# Designing a minibinder against phosphate acetyltransferase

The binder covers a surface of phosphate acetyltransferase from Pseudomonadota where helices meet the edge of a sheet, and where hydrophobic side chains mix with polar and charged ones. The 93-residue minibinder lays its first helix across this surface. All structures and outcomes here are model predictions, untested by experiment.

Target sequence: MSVGMSAFCARVYTEDDRKRYRLLAQDDSNDLDEGRYRLPEPLIASMFSFILGTDLPGFGTNYLKQKMHFIRPAYFGEQLTATVTISQLRPEKNLVNLQTTCRNASGELVCSGEALVLAKDVRDRTPVEV

Starting binder: DLLIELFGFFIAQLSIAIFKLEEAIENGEENIKEKKKMKKKAKKLLKKMKKVLKKDPGNEKKIEKLIKKAIKEIKKIAKKIKKLFKGFLVKLN

This is the structural model for those sequences.
């Protein structure tokens, strides 16, 4: 892996997701903004966790630090794209710094931030199965 | 699946809380004995959450229970180290 490598995921959180989130998180808030339900910030953050744990750096990644700045509201029913980009590597310590951004369907920045993670480069070995 | 996505999120948040607690212990902050006990309990919970995610991800009741426990432990750690967990963690409860 190298500085500047990136990975992304796209997600549309639905009305069914909203109902389930309210029950699971015990969040009775009804954040209606001009006729649209606002997306809770934990769901945006979960997109970054998904990429970090499944793609880049991938399986075995452990979060150490996280900073996020929420710039614009996001809403259920719209497509969001979360991107993580390697900004610094400290291979001797297995540390990776990443920039984290989330954009809406119009390309507008919803969230910016950074993460520090402990990544296990599976000892520079290719996995047995792909 | 929203449940698995939230489970992964809380695994990450618990991991962050443990790291902050380790920093507090390393820096020689007060109540070291109590902080080490909290760290041990939190690491045990994190290990269990990771095991369930890997081996039993279809067990929705267990995952919901573990999410609730993680939220509780994260809040205890944040209060003990008097470092502000800003933003969304407070809003979840």
């Amino acid at each position: 892996m190298s500085v500047g490598m990136s990975a992304f995921c796209a997600r549309v959180y639905t009305e069914d997701d909203r109902k389930r989130y309210r029950l699971l998180a015990q969040d009775d808030s009804n954040d209606l903004d001009e006729g649209r339900y606002r997306l809770p910030e934990p769901l945006i953050a979960s997109m970054f966790s998904f990429i970090l744990g499944t793609d880049l750096p991938g399986f075995g990644t452990n979060y150490l630090k996280q900073k996020m700045h929420f710039i614009r509201p996001a809403y259920f029913g719209e497509q969001l794209t979360a991107t993580v980009t390697i900004s610094q590597l400290r291979p001797e310590k297995n540390l990776v710094n990443l920039q984290t951004t989330c954009r809406n369907a119009s390309g507008e920045l919803v969230c910016s931030g950074e993460a520090l993670v402990l990544a296990k480069d599976v000892r520079d070995r290719t996995p047995v199965e792909v | 699946d929203l449940l698995i996505e939230l489970f992964g999120f809380f695994i990450a948040q618990l991991s962050i809380a443990i790291f902050k607690l380790e920093e507090a212990i390393e820096n020689g902050e007060e109540n070291i004995k109590e902080k080490k006990k909290m760290k041990k309990k939190a690491k045990k919970l994190l290990k269990k959450m990771k095991k369930v995610l890997k081996k039993d991800p279809g067990n929705e009741k267990k995952i919901e229970k573990l999410i609730k426990k993680a939220i509780k432990e994260i809040k205890k750690i944040a209060k003990k180290i008097k470092k502000l967990f800003k933003g969304f963690l407070v809003k979840l409860n």

## I16V

Binder I16, in helix 1, packs against target Y63, L64 and K65. Benchmarked against the starting design, I16V ranks lower for predicted binding. Valine keeps Y63 and K65 but loses L64, probably because it is one carbon shorter.

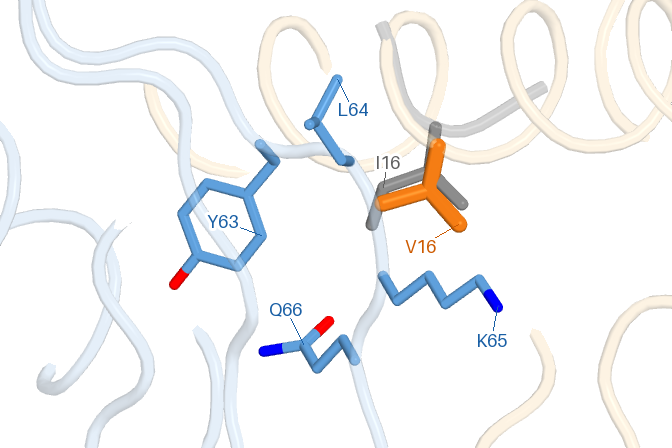
I16V beside target Y63, L64, K65 and Q66, with the old side chain gray, the new one orange and target residues blue. Throughout, dashed lines are the polar contacts of just the one model drawn; the text follows the consensus of the predictions, so the two can differ.

## E5Q and A12P

In helix 1, E5 forms a salt bridge with target R11, and A12 touches target Y63. With the starting design as the baseline, the pair lowers predicted affinity. Q5 hydrogen-bonds to target R11, Y13 and S46 but lacks the charge. P12 still touches Y63, although proline tends to distort helices. Either mutation could be responsible.

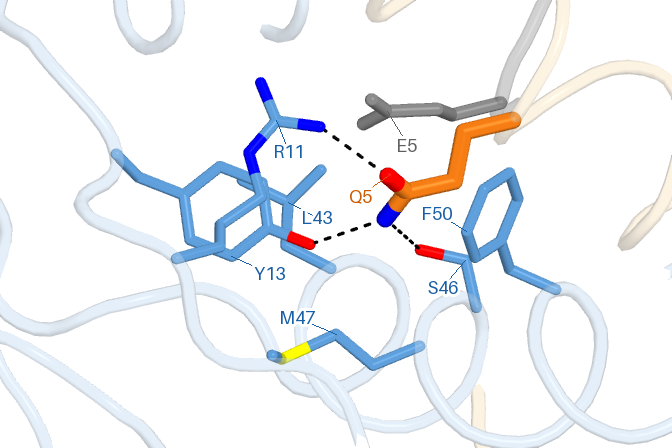
E5Q with target R11, Y13, S46 and F50.

## L2F, E23Y, K50H and L92V

In helix 1, L2 nestles among target Y13, D17, R20 and Y21, and E23 pairs with target K65. K50 in helix 2 hydrogen-bonds to target N62, and L92 in the tail grazes target P42. This variant is predicted to bind about as well as the starting design, which is retained. F2 adds target L43 and H50 keeps the N62 bond, while Y23 and V92 make no lasting contact. Gains and losses may cancel.

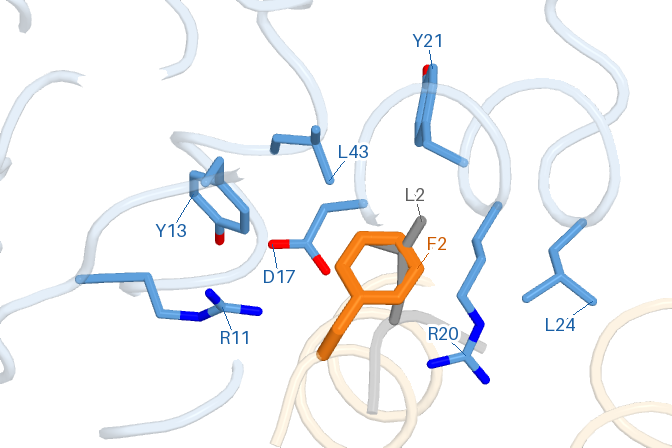
L2F among target Y13, D17, R20, Y21 and L43.

## D1Y

The binder's N-terminal D1 forms a salt bridge with target R20. In summary, D1Y is a large predicted setback. Tyrosine rests against target R11 instead. The previous variant lost the same bridge with no net penalty, so the bulky ring may be part of the problem.

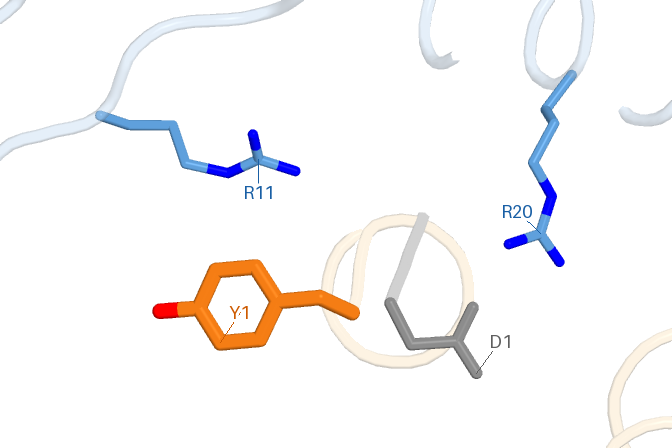
D1Y with target R11 and R20.

## L2K

Binder L2 sits in the pocket of target Y13, D17, R20 and Y21. Against the starting design, L2K ranks far lower for predicted binding. Lysine pairs with D17 and bonds to the target's V12 backbone, but leaves R20 and Y21, while binder L6 loses target Y21 and L24. Polar bonds apparently cannot replace this hydrophobic packing.

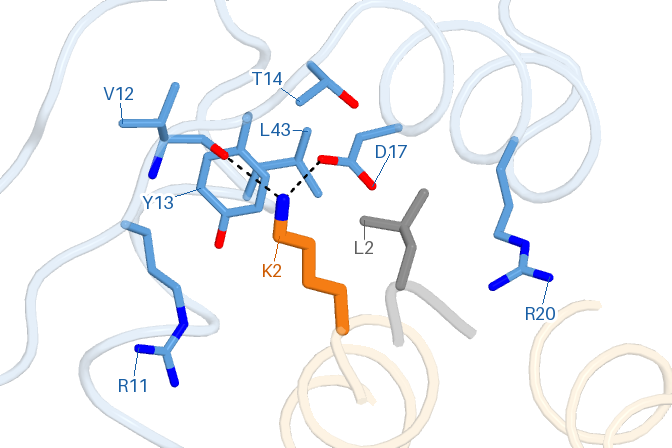
L2K near target V12, Y13, D17 and R20.

## L2Y and E64R

L2 occupies that same pocket, and E64 in helix 3 lies against target L24. Relative to the starting design, the pair sharply lowers predicted affinity. Y2 bonds to the backbone of target R20 and Y21 but loses Y13, and R64 still touches L24. The hydroxyl may fit poorly, or the arginine may repel R20.

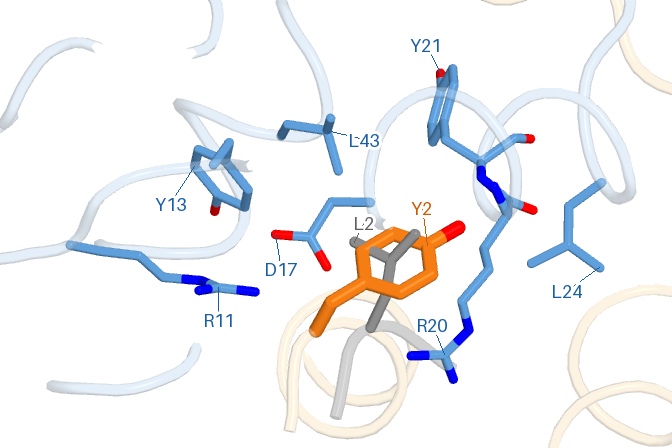
L2Y among target Y13, D17, R20 and Y21.

## D1M, I4M, E5D and A12S

Binder D1 pairs with target R20, E5 pairs with target R11, A12 touches target Y63, and I4 has no lasting contact. This variant is predicted to bind more tightly than the starting design and becomes the best design so far.

M1 lies against R11, and M4 stays clear of the target. D5 keeps its salt bridge and adds a hydrogen bond to target Y13, while S12 adds one to target S49. Binder E60 and E64 take over pairing with R20. The added polar bonds plausibly help, but no single mutation can be credited.

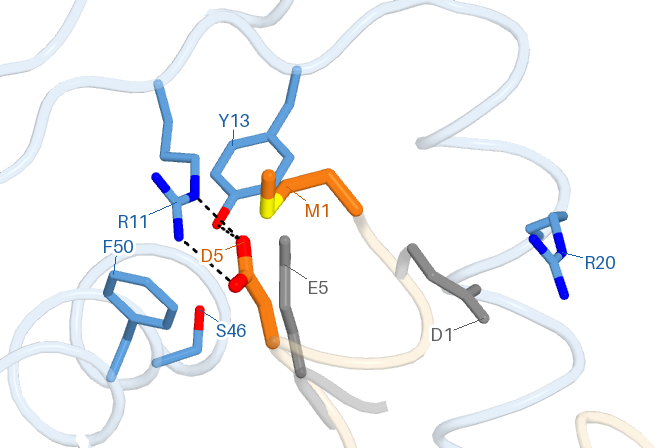
E5D and D1M with target R11, Y13 and R20.

## L3M, D5E, L6F and K50L

In helix 1, L3 touches target L24, D5 engages target R11 and Y13, and L6 contacts target Y21, L24 and L43. Binder K50 bonds to target N62. Overall, the set is a large predicted setback. M3 keeps L24, but E5 loses the Y13 bond, F6 trades L43 for target A25, and L50 only brushes N62. The larger ring may crowd its site, though the causes cannot be separated.

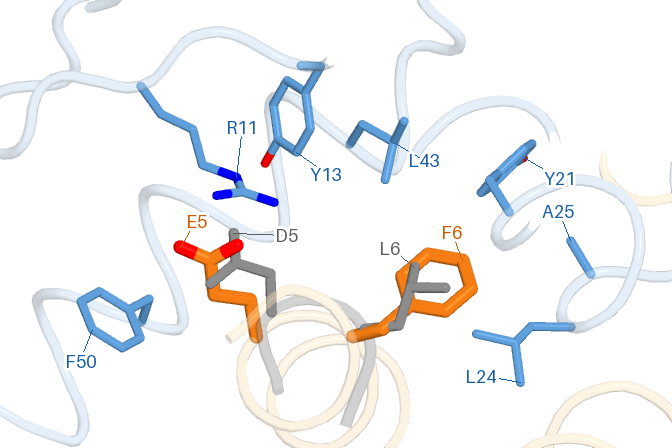
D5E and L6F with target R11, Y13, Y21, L24, A25 and L43.

## M38N and I81H

Neither M38 in helix 2 nor I81 in a loop has a lasting target contact. Benchmarked against the best design so far, the variant ranks higher for predicted binding, and both mutations are kept. The new residues also stay off the target, and a few contacts elsewhere disappear, so the interface does not explain the gain.

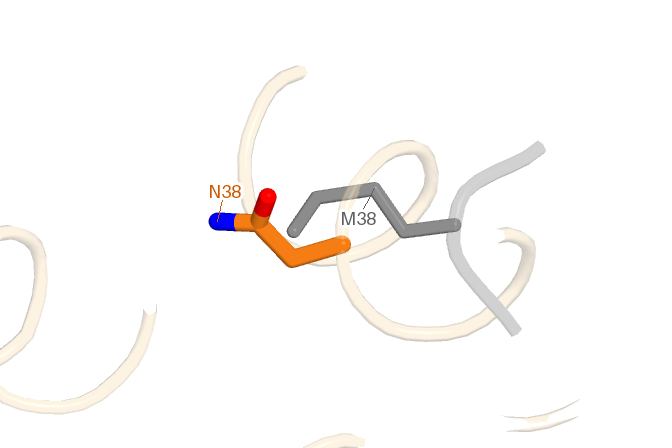
M38N, with no target residue close enough to draw.

## E60D

E60 in helix 3 forms a salt bridge with target R20. E60D leaves predicted affinity near that of the best design so far and is not kept. The shorter aspartate loses the bridge, which seems dispensable, perhaps because binder E64 also pairs with R20.

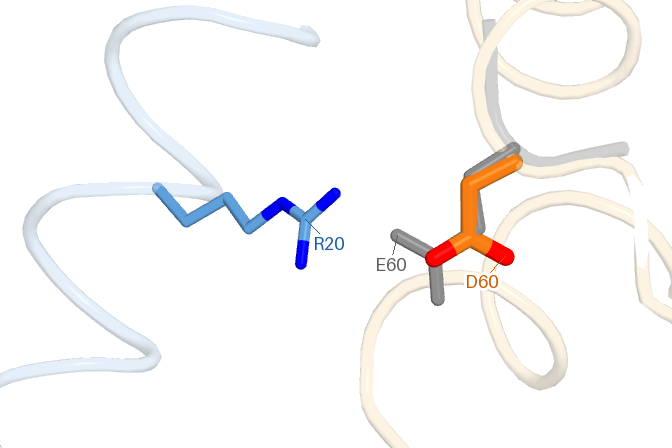
E60D and target R20.

## D5P, F19Y, K62E and E64D

In helix 1, D5 engages target R11 and Y13, and F19 lies on target L64 and K65. In helix 3, K62 has no lasting contact, while E64 meets target R20 and L24. This variant is expected to bind far more weakly than the best design so far. P5 gives up both polar bonds and touches target F50, while D64 loses R20. Y19 keeps its partners and E62 has none. Proline is a plausible culprit, since it may also disturb the helix.

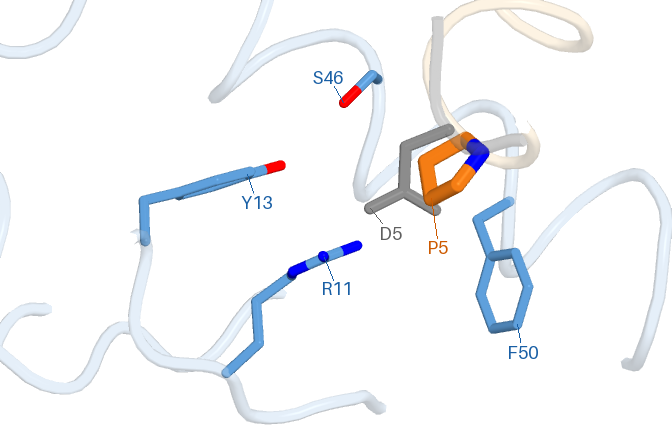
D5P with target R11, Y13, S46 and F50.

## E64V

Binder E64 pairs with target R20 and packs against target L24. In summary, E64V is predicted to be neutral, and it is not kept. Valine retains only L24, suggesting that this bridge too is individually dispensable.

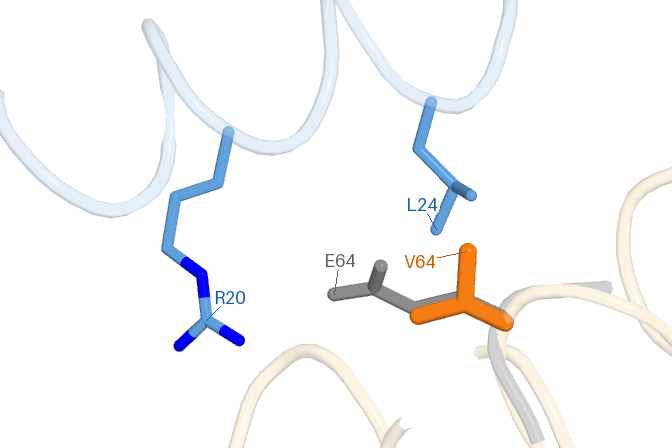
E64V with target R20 and L24.

## L2E, F9W, E23D and K91E

L2 fills its pocket, F9 in helix 1 covers target P42, A45 and S46, E23 pairs with target K65, and K91 in the tail brushes target E41. Against the best design so far, this variant ranks far lower for predicted binding. The binder shifts, leaving E2, D23 and E91 without lasting contacts, and W9 trades S46 for target M68. Charge at position 2 may again be costly, though any of these mutations could contribute.

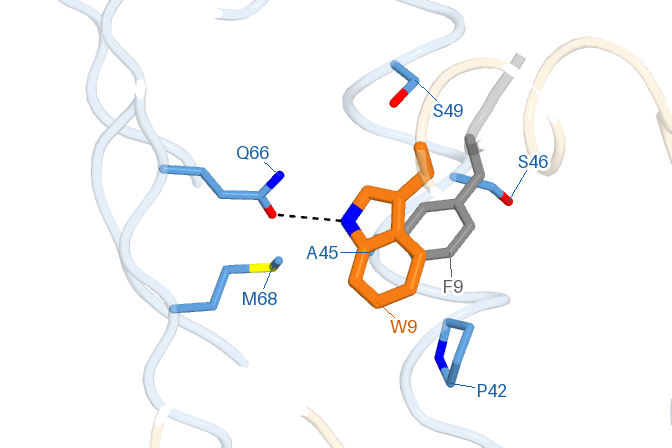
F9W near target P42, A45, S46 and M68.

## I16G and K50N

Binder I16 now contacts target Y63 and Q66, and K50 bonds to target N62. With the best design so far as the baseline, the pair lowers predicted affinity. G16 only skims target Y63 and L64, and N50 loses its partner. As with I16V, a smaller residue probably leaves the strand poorly covered.

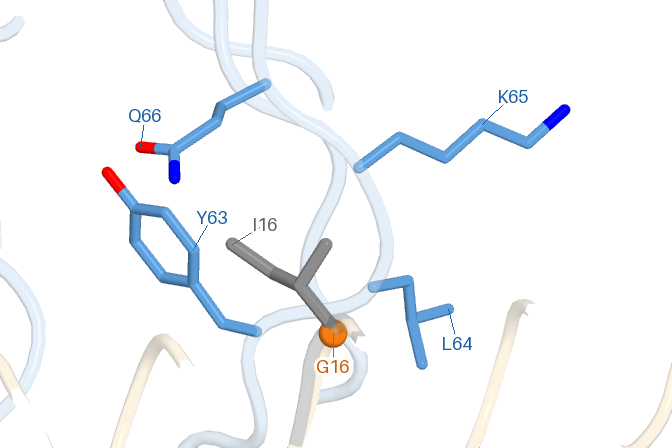
I16G beside target Y63, L64, K65 and Q66.

## M1H, F9Q, S12V and I16V

Binder M1 touches target R11, F9 covers target P42, A45 and S46, S12 bonds to target S49, and I16 contacts target Y63 and Q66. This variant is predicted to bind far less tightly than the best design so far. H1 bonds to R11, and Q9 bonds to S49 and Q66 but leaves P42. V12 cannot keep the serine's bond, and V16 swaps Q66 for target K65. Lost packing may outweigh the new bonds, and I16V is already predicted to be unfavorable alone.

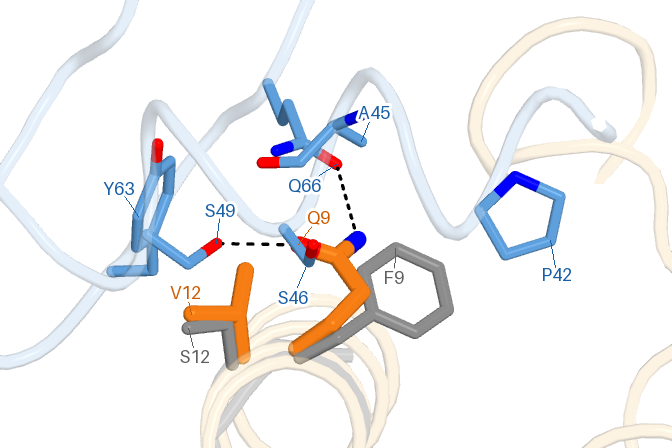
F9Q and S12V with target P42, A45, S46, S49, Y63 and Q66.

## G8H

G8 in helix 1 makes only marginal contact with target S49. G8H is a predicted improvement on the best design so far and is kept. Histidine settles against target S49, F50, G53 and T54, apparently filling space that glycine leaves empty. Binder M1 also reaches F50, and binder K54 meets target F59.

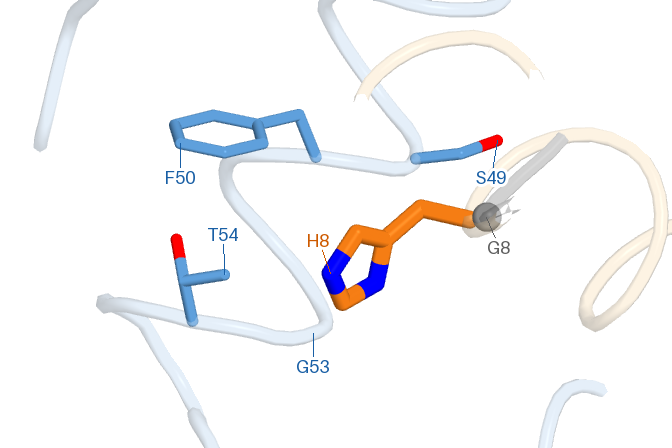
G8H with target S49, F50, G53 and T54.

## The resulting design

The best design overall carries D1M, I4M, E5D, G8H, A12S, M38N and I81H. It ranks far above the start for predicted binding, with a confidently modelled interface.

Final binder: MLLMDLFHFFISQLSIAIFKLEEAIENGEENIKEKKKNKKKAKKLLKKMKKVLKKDPGNEKKIEKLIKKAIKEIKKIAKKHKKLFKGFLVKLN

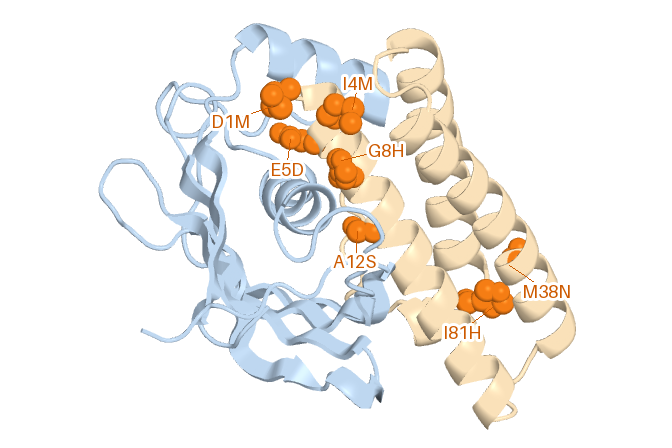
The final complex, with the target pale blue, the binder pale orange and side chains that differ from the start as orange spheres.

## What this target wants

The predictions favor an interface carried by helix 1. Position 2 suits an uncharged, hydrophobic residue against target Y13 and Y21, and position 8 suits histidine over target S49 to T54. The best models retain binder L6 against target Y21 and L43, F9 over target P42 and A45, and I16 against target Y63. They also have aspartate at 5 for target R11 and Y13, and serine at 12 for target S49, although neither was tried alone.

Either helix 3 salt bridge to target R20 appears expendable by itself. The predictions argue against charge at binder position 2, tyrosine at 1 and smaller residues at 16, and, less directly, against proline in helix 1.